Designing a minibinder against a YigZ family protein

The binder covers a surface on a YigZ family protein from Cardiobacteriales made up of two helices, a glycine-containing loop and a tyrosine on a strand. The structures are computed, as is every judgment of whether a substitution strengthens, weakens or preserves binding; nothing is measured.

Target: MNNESNLYRIKDTHEYTYTSKGSKFIAYAKPVISVAAAEEYVASLRQQHFKARHHCYAYRIGKYYRANDDGEPSGTAGLPIYNQILSFALSEIVVVVVRYFGGTLLGVPGLIKAYKEASHGALYDASREVIVPMSILNVQVDYPSVNALMRIIKQRKLTIVAQKMAMQCVYQLQCPGADLNAIKQEMMTVPSLIFLANN

Starting binder, 88 residues: DDDEDKEIEKEFVRLAKKFKKAQDILHELKKNGEKMSEEFKKENKELLKEAKEFYKKLKKNPDNEDAADILLVRMYLLITMENDFKKQ

Backbone model:
């Protein structure tokens, strides 16, 4: 897999229902920025669909992921959902598939297909946007050099996450990871500027 | 045939349990700052070998293609977790 490939997030919540042999599989895809938000959403759907037999889910949020089968045979629900998230190159997302049993057993192949198709239906036409990977850059400058640093920050539209104005001026900046080397090179032109270690 | 299908489903679930156990162990080792034992590394190599052989069996029947894809994802996740662990 190309490490330079873009990841995407969906813009809105999507819902799709797949039916197989009388069982109903209701997929909900929601953009989330944290594991806590993903788990809160799963919990809300468990409450909303308290009579449903299964509330299977997967999420991918940066480096964090989970695939949960919620009582289905291992590997038949959570991973099919997760695989659809991967196939659309998505992150910052949770997909929950709620199942109402319809009286006929589907078997392992049928379950895998159902969770795949339900998830696909919730994702395939979702509006999405590129996730820009961000890095933290910590820098220190003397007061006379603050304006030169601020010019670069403004030109590159960097976010100041934190700052400390003491004997020296310390800035914690958020910048696109793809631009980090170029930003560092430009910042080397700022008098007195020192790059500080992250953490 | 029904007997063949039952054996395939049984093997799918059996391997799934082994992959989940291996992933749980890696998670606990990372959480505790511990290293993988040589026995655990050997067990994971044998699990991947079993999974590769089962993958070939699944691919013989187009009806099992989705199950084969899930098995690939399991192998990928374990390999990736081991690689990320070694870089720690």
């Amino acid at each position: 897999m190309n490490n330079e490939s873009n990841l995407y997030r969906i813009k809105d919540t999507h819902e799709y229902t797949y039916t197989s042999k009388g069982s109903k599989f209701i997929a909900y895809a929601k953009p989330v920025i944290s594991v806590a938000a993903a788990e809160e959403y799963v919990a809300s759907l468990r409450q909303q669909h308290f009579k449903a037999r299964h509330h299977c889910y997967a999420y991918r949020i940066g480096k964090y992921y989970r695939a949960n089968d919620d009582g289905e045979p291992s590997g038949t629900a959570g991973l099919p959902i997760y695989n659809q998230i991967l196939s659309f190159a998505l992150s910052e997302i949770v997909v929950v598939v709620v199942r109402y049993f319809g009286g006929t057993l589907l078997g392992v192949p049928g379950l895998i297909k159902a969770y795949k198709e339900a998830s696909h239906g919730a994702l395939y036409d979702a509006s999405r946007e590129v996730i820009v990977p961000m890095s933290i850059l910590n820098v220190q400058v003397d007061y006379p050099s603050v304006n030169a640093l601020m010019r670069i920050i403004k030109q590159r539209k960097l976010t100041i996450v934190a700052q400390k104005m003491a004997m020296q001026c310390v800035y914690q900046l958020q910048c696109p990871g793809a631009d980090l080397n170029a930003i560092k090179q430009e910042m080397m032109t700022v008098p007195s500027l020192i790059f500080l270690a992250n953490n | 045939d029904d007997d063949e299908d039952k054996e395939i489903e049984k093997e799918f679930v059996r391997l799934a349990k082994k992959f989940k156990k291996a992933q749980d162990i890696l998670h606990e080792l990372k959480k505790n700052g511990e290293k993988m034992s040589e026995e655990f590394k050997k067990e994971n190599k044998e699990l991947l070998k079993e999974a590769k052989e089962f993958y070939k069996k699944l691919k013989k029947n187009p009806d099992n293609e989705d199950a084969a894809d899930i098995l690939l994802v399991r192998m990928y996740l374990l390999i990736t977790m081991e690689n990320d662990f070694k870089k720690q």

On the binder's first helix, E9 hydrogen-bonds to the backbone of target V108, F12 and A16 rest against the target loop, and Q23 hydrogen-bonds to target Y65. On its third helix, D66 forms a salt bridge with target K116, while I70, V73, R74 and L77 meet the target along L79, P80, N83 and Y65. Substitutions are always in the binder, and each candidate is built on and compared with the best design so far, initially this one.

Q: Would A67R make the binder better?

A: Probably not; it looks worse. In the third helix, A67 grazes target I112, and arginine only adds a brush with P109. Binder Y76 gains target L86, but F12 loses G75 and V108, and A16 loses S74. The long side chain may nudge the first helix out of place.

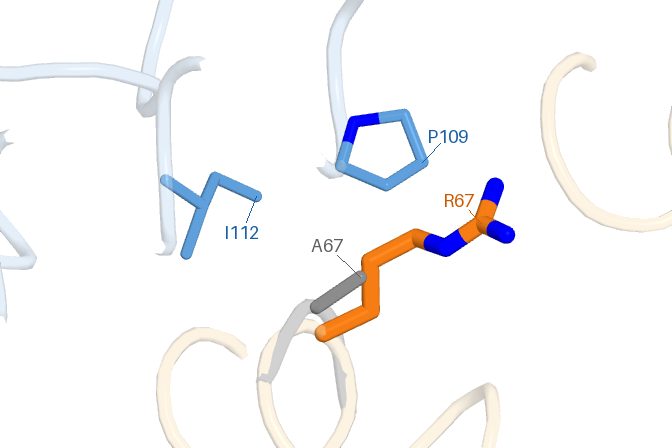
A67R beside target P109 and I112, with the old side chain gray, the new one orange and target residues blue. Only one of the repeated predictions is pictured each time, with dashes for its possible hydrogen bonds; the text follows the consensus of the predictions, so the two can differ.

Q: How does binding shift, if at all, with A16Y?

A: It is predicted to shift sharply downward. A16 sits against target S74, and with tyrosine there the binder finds no reliable placement. An aromatic ring is probably too bulky so near the loop.

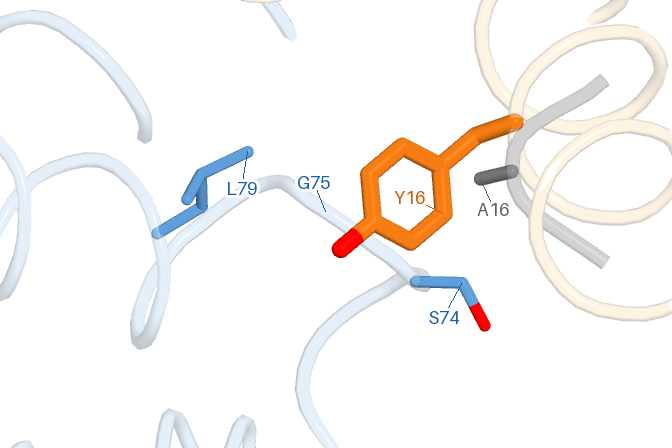
A16Y with target S74, G75 and L79.

Q: Does L77V leave binding intact?

A: No, it is predicted to impair binding severely. L77 lies against target Y65, and the valine variant has no convincing bound structure. Shorter and less suited to a helix, valine may fail to reach the ring.

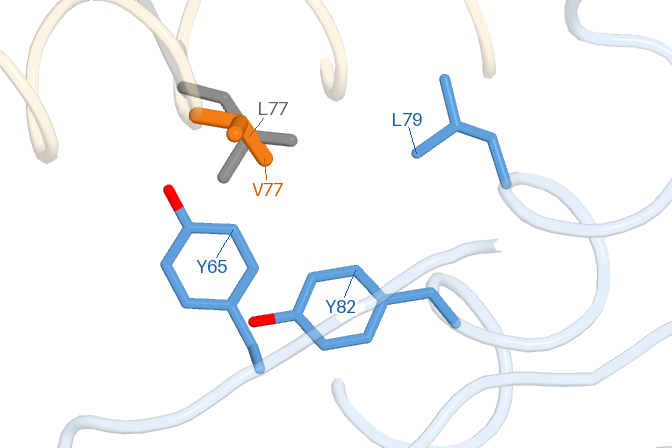
L77V with target Y65, L79 and Y82.

Q: What is the effect of F12L on affinity for the target?

A: Predicted affinity decreases greatly. F12 nestles against target G75, V108 and I112; with leucine, the docking becomes uncertain. Hydrophobicity alone seems insufficient without the broad, flat ring.

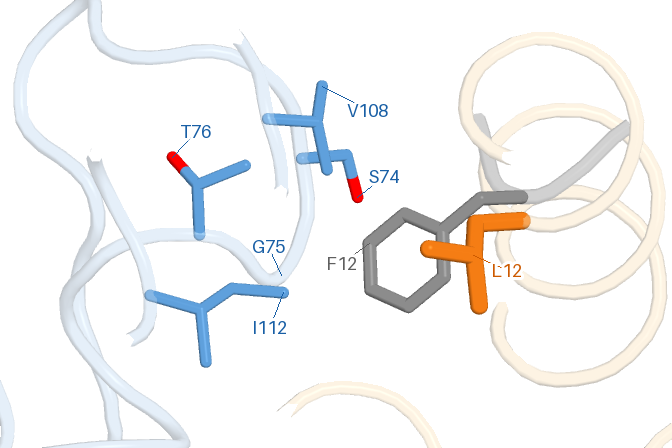
F12L with target S74, G75, T76, V108 and I112.

Q: Does I70R compromise binding relative to the best design so far?

A: Yes, badly, by prediction. I70 fills a nonpolar patch formed by target L79, P80 and I112, and arginine yields no dependable complex. Burying a long, charged group there is likely costly.

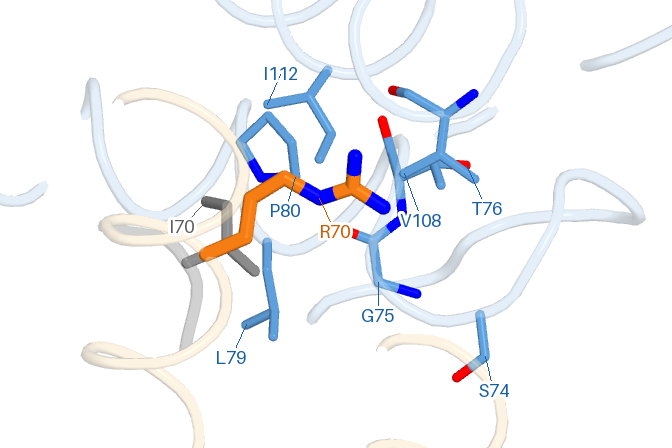
I70R laid onto the earlier design's pose, with target S74, G75, T76, L79, P80, V108 and I112.

Q: Would I70V make the binder better?

A: Probably not; it looks unchanged. Valine gives up target I112 but retains L79 and P80, suggesting that a slightly smaller branched hydrocarbon covers the essential part of the patch. The starting design stays the best so far.

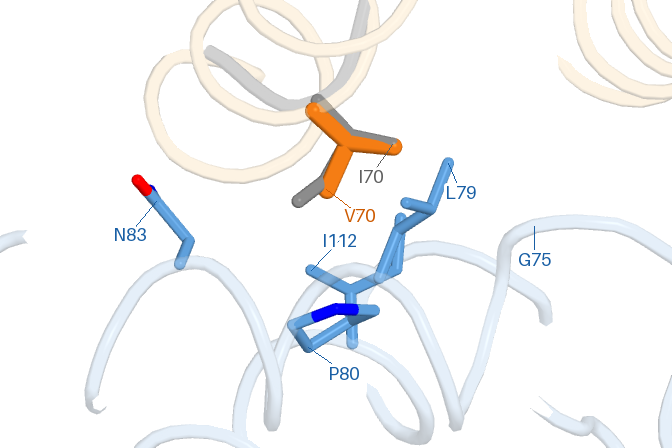
I70V with target G75, L79, P80, N83 and I112.

Q: Which way, if any, does binding shift with I70F/L77E?

A: It shifts far downward in the prediction, and no trustworthy arrangement emerges. Phenylalanine may crowd the patch at target L79 and P80, while glutamate puts charge where leucine met Y65. Their effects cannot be separated.

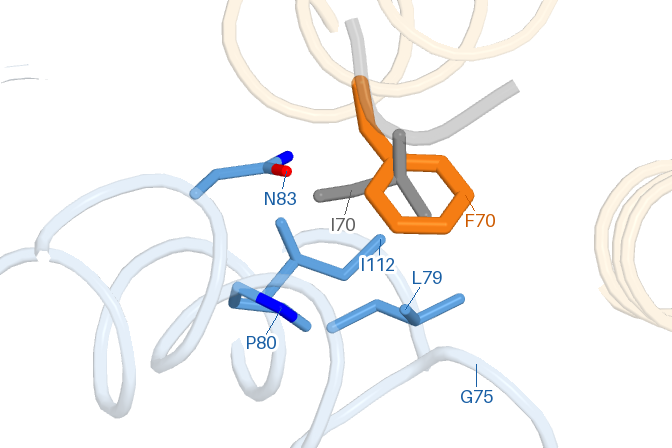
I70F with target G75, L79, P80, N83 and I112.

Q: Does F12M leave binding intact?

A: No, modelled binding is heavily impaired, and the binder's position is again unresolved. Flexible methionine, like leucine, apparently cannot replace a rigid ring against target G75, V108 and I112.

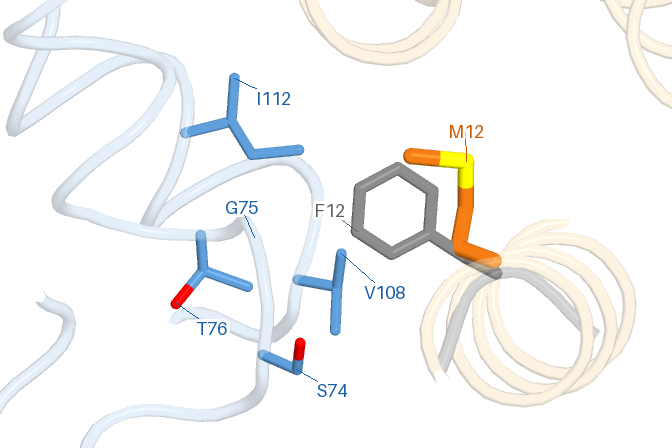
F12M with target S74, G75, T76, V108 and I112.

Q: What effect does A67G have on affinity?

A: Computed affinity decreases. Glycine skims target I112 much as alanine does, so the contacts offer no explanation. Glycine's flexibility may destabilize the third helix.

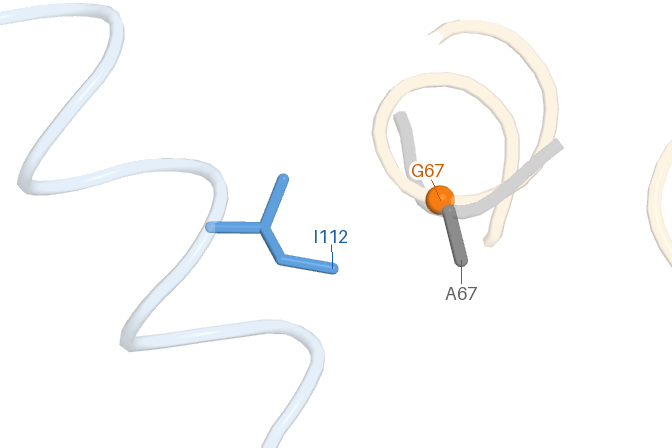
A67G with target I112.

Q: Does L77D compromise binding relative to the best design so far?

A: Yes, it is expected to. Aspartate loses leucine's contact with target Y65 and finds no lasting partner, and binder R74 loses its hydrogen bond to target S74. This again suggests a need for nonpolar reach, though the contacts do not show why valine fares worse still.

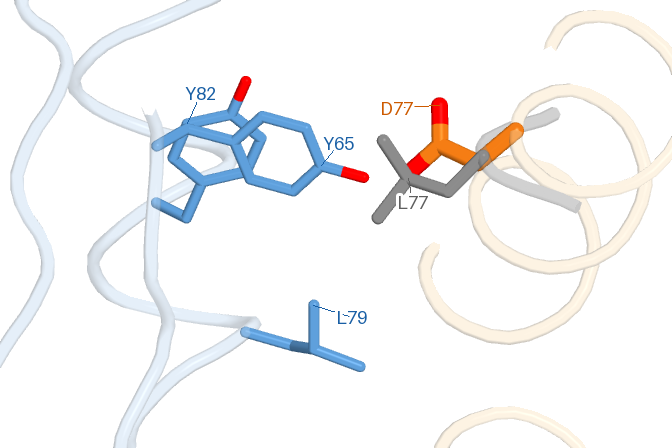
L77D with target Y65, L79 and Y82.

Q: Would A16L make the binder better?

A: Probably not; it looks worse. Leucine keeps target S74 and adds G75, but the hydrogen bond from binder R74 to target S74 disappears. Together with the tyrosine result, this suggests little room beside the loop.

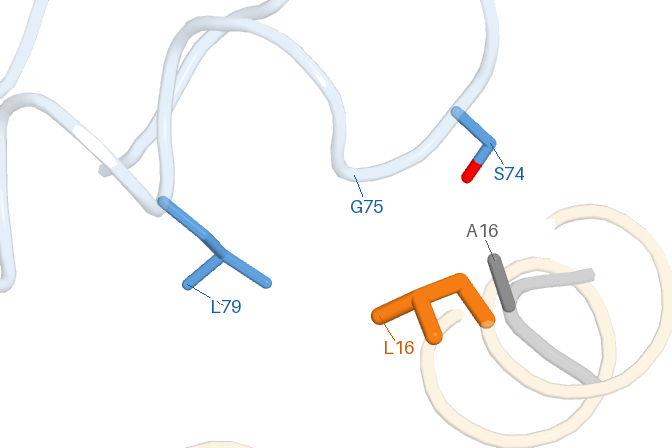
A16L with target S74, G75 and L79.

Q: How does binding shift, if at all, with V13W?

A: Predicted binding shifts downward. On the first helix, V13 hardly reaches target P73, whereas tryptophan spreads over P73, S74, T76 and V108. Binder Y76 gains target L86, but F12 loses G75 and A16 loses S74. The large ring seems to make its contacts at its neighbors' expense.

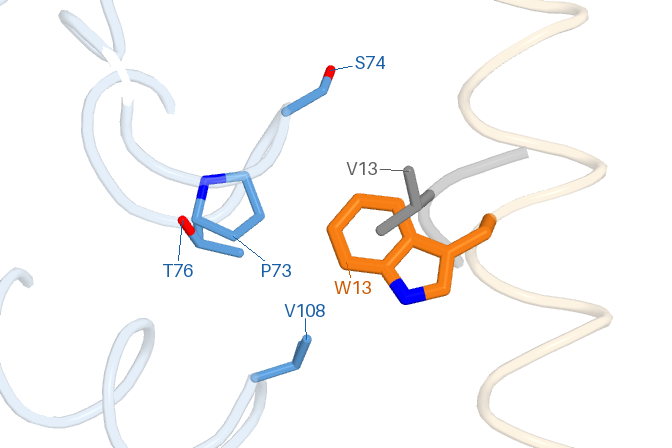
V13W with target P73, S74, T76 and V108.

Q: Does E9L/A16K leave binding intact?

A: No, it is predicted to impair binding greatly, leaving no credible docking. Leucine cannot make E9's side-chain hydrogen bond to the backbone of target V108, and lysine adds length and charge beside S74. Either or both could be responsible.

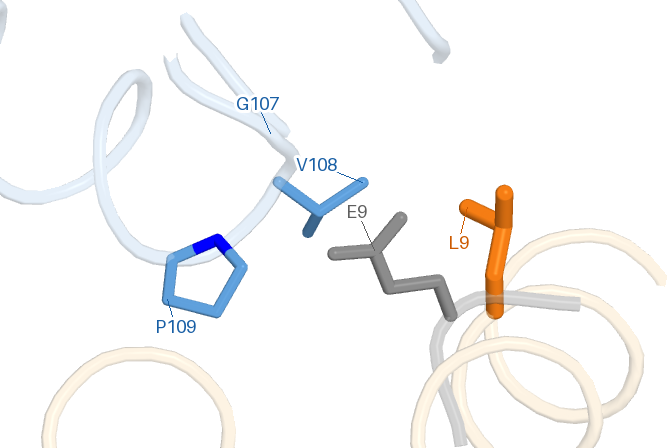
E9L with target G107, V108 and P109.

Q: What is the effect of E9D on affinity?

A: Predicted affinity increases. Aspartate keeps both the backbone hydrogen bond and the packing with target V108, though it lets go of P109, and binder R74 no longer bonds to target S74. Backbone NH groups near the start of a helix suit a carboxylate, and the shorter side chain may hold that bond with less freedom to lose. E9D is carried forward.

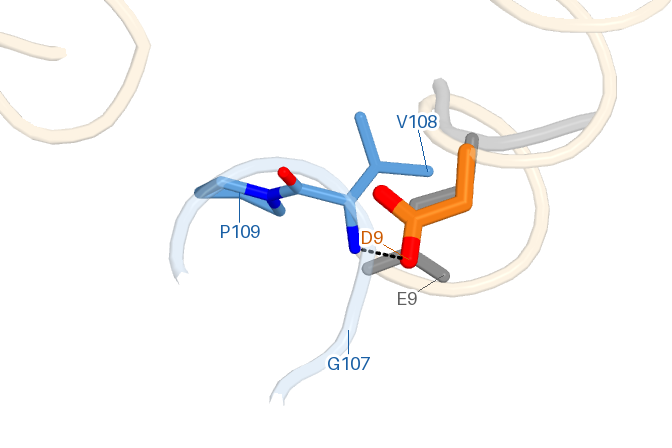
E9D with target G107, V108 and P109.

Q: Does D5Q compromise binding relative to the best design so far?

A: No, it is a predicted improvement. D5, early in the first helix, has no persistent target contact, and glutamine just brushes P109. So faint a touch explains little; removing a charge near D9 or steadying the helix may help. D5Q is kept alongside E9D.

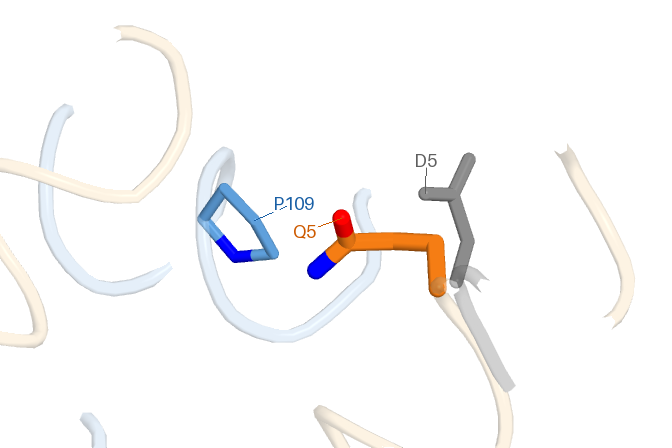
D5Q with target P109.

Q: Would D9Q/A67F make the binder better?

A: Probably not; it looks much worse. Q9 touches target P109 but loses V108 and its backbone hydrogen bond. F67 presses on target V108, P109 and I112, and binder D66 gains I112, yet F12 loses G75 and A16 loses S74. The pattern recalls A67R, although neither substitution can be blamed alone.

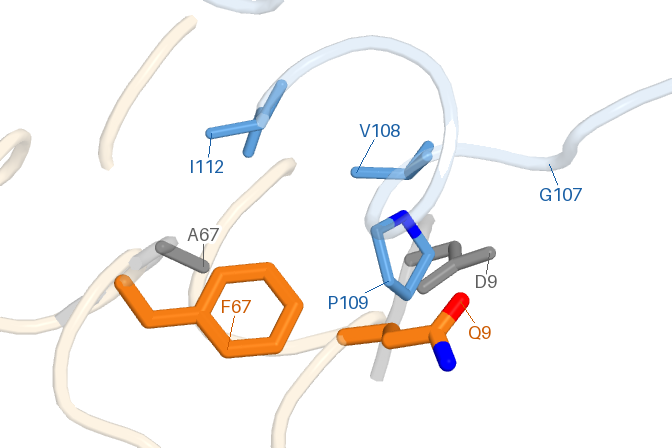
D9Q/A67F with target G107, V108, P109 and I112.

Q: Which way, if any, does binding shift with D69E/V73L?

A: It is predicted to shift upward. In the third helix, D69 has no stable partner, while the longer glutamate hydrogen-bonds to target N83. V73 touches target L79 and N83; leucine keeps only N83. The new bond may help, as may both residues' greater preference for helices, but neither substitution is tested alone. Both are kept.

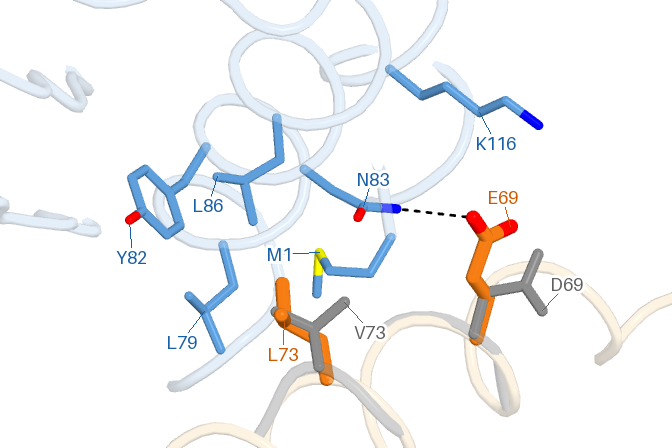
D69E/V73L with target M1, L79, Y82, N83, L86 and K116.

The best design overall carries D5Q/E9D/D69E/V73L. It is predicted to bind far better than the starting design, with a confidently modelled interface.

Final binder: DDDEQKEIDKEFVRLAKKFKKAQDILHELKKNGEKMSEEFKKENKELLKEAKEFYKKLKKNPDNEDAAEILLLRMYLLITMENDFKKQ

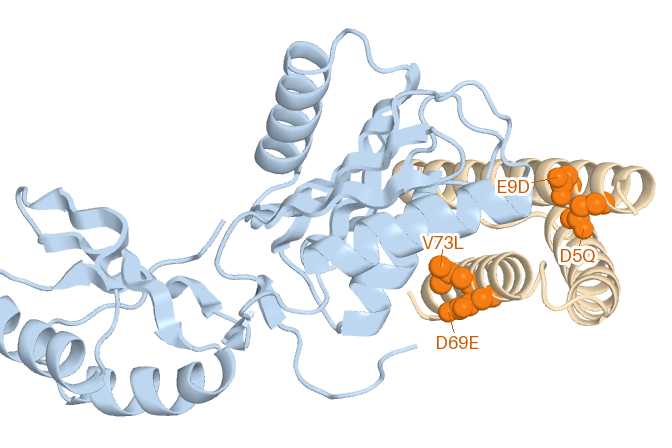
The whole final complex, with the target pale blue, the binder pale orange and side chains that differ from the start as orange spheres.

The predictions favor a binder anchored by well-fitted nonpolar side chains. Position 12 wants phenylalanine against target G75, V108 and I112. Position 70 takes isoleucine or valine over target L79 and P80, and position 77 prefers leucine against target Y65. Alanine does best among the residues tried at 16, beside target S74, and at 67, beside target I112.

Around these anchors, the predictions favor aspartate at 9 for the backbone of target V108, glutamine at 5, and the combination of glutamate at 69 and leucine at 73 facing target N83. The final model also has binder Q23 bonded to target Y65, D66 paired with K116, K17 against S74 and R74 against L79, though none of these binder positions is varied.

The predictions disfavor added bulk at 13, 16 or 67, glycine at 67, leucine or methionine at 12, arginine at 70, and valine or aspartate at 77. On this surface, extra contacts appear to be a poor trade when they lift binder F12 and A16 off the target loop.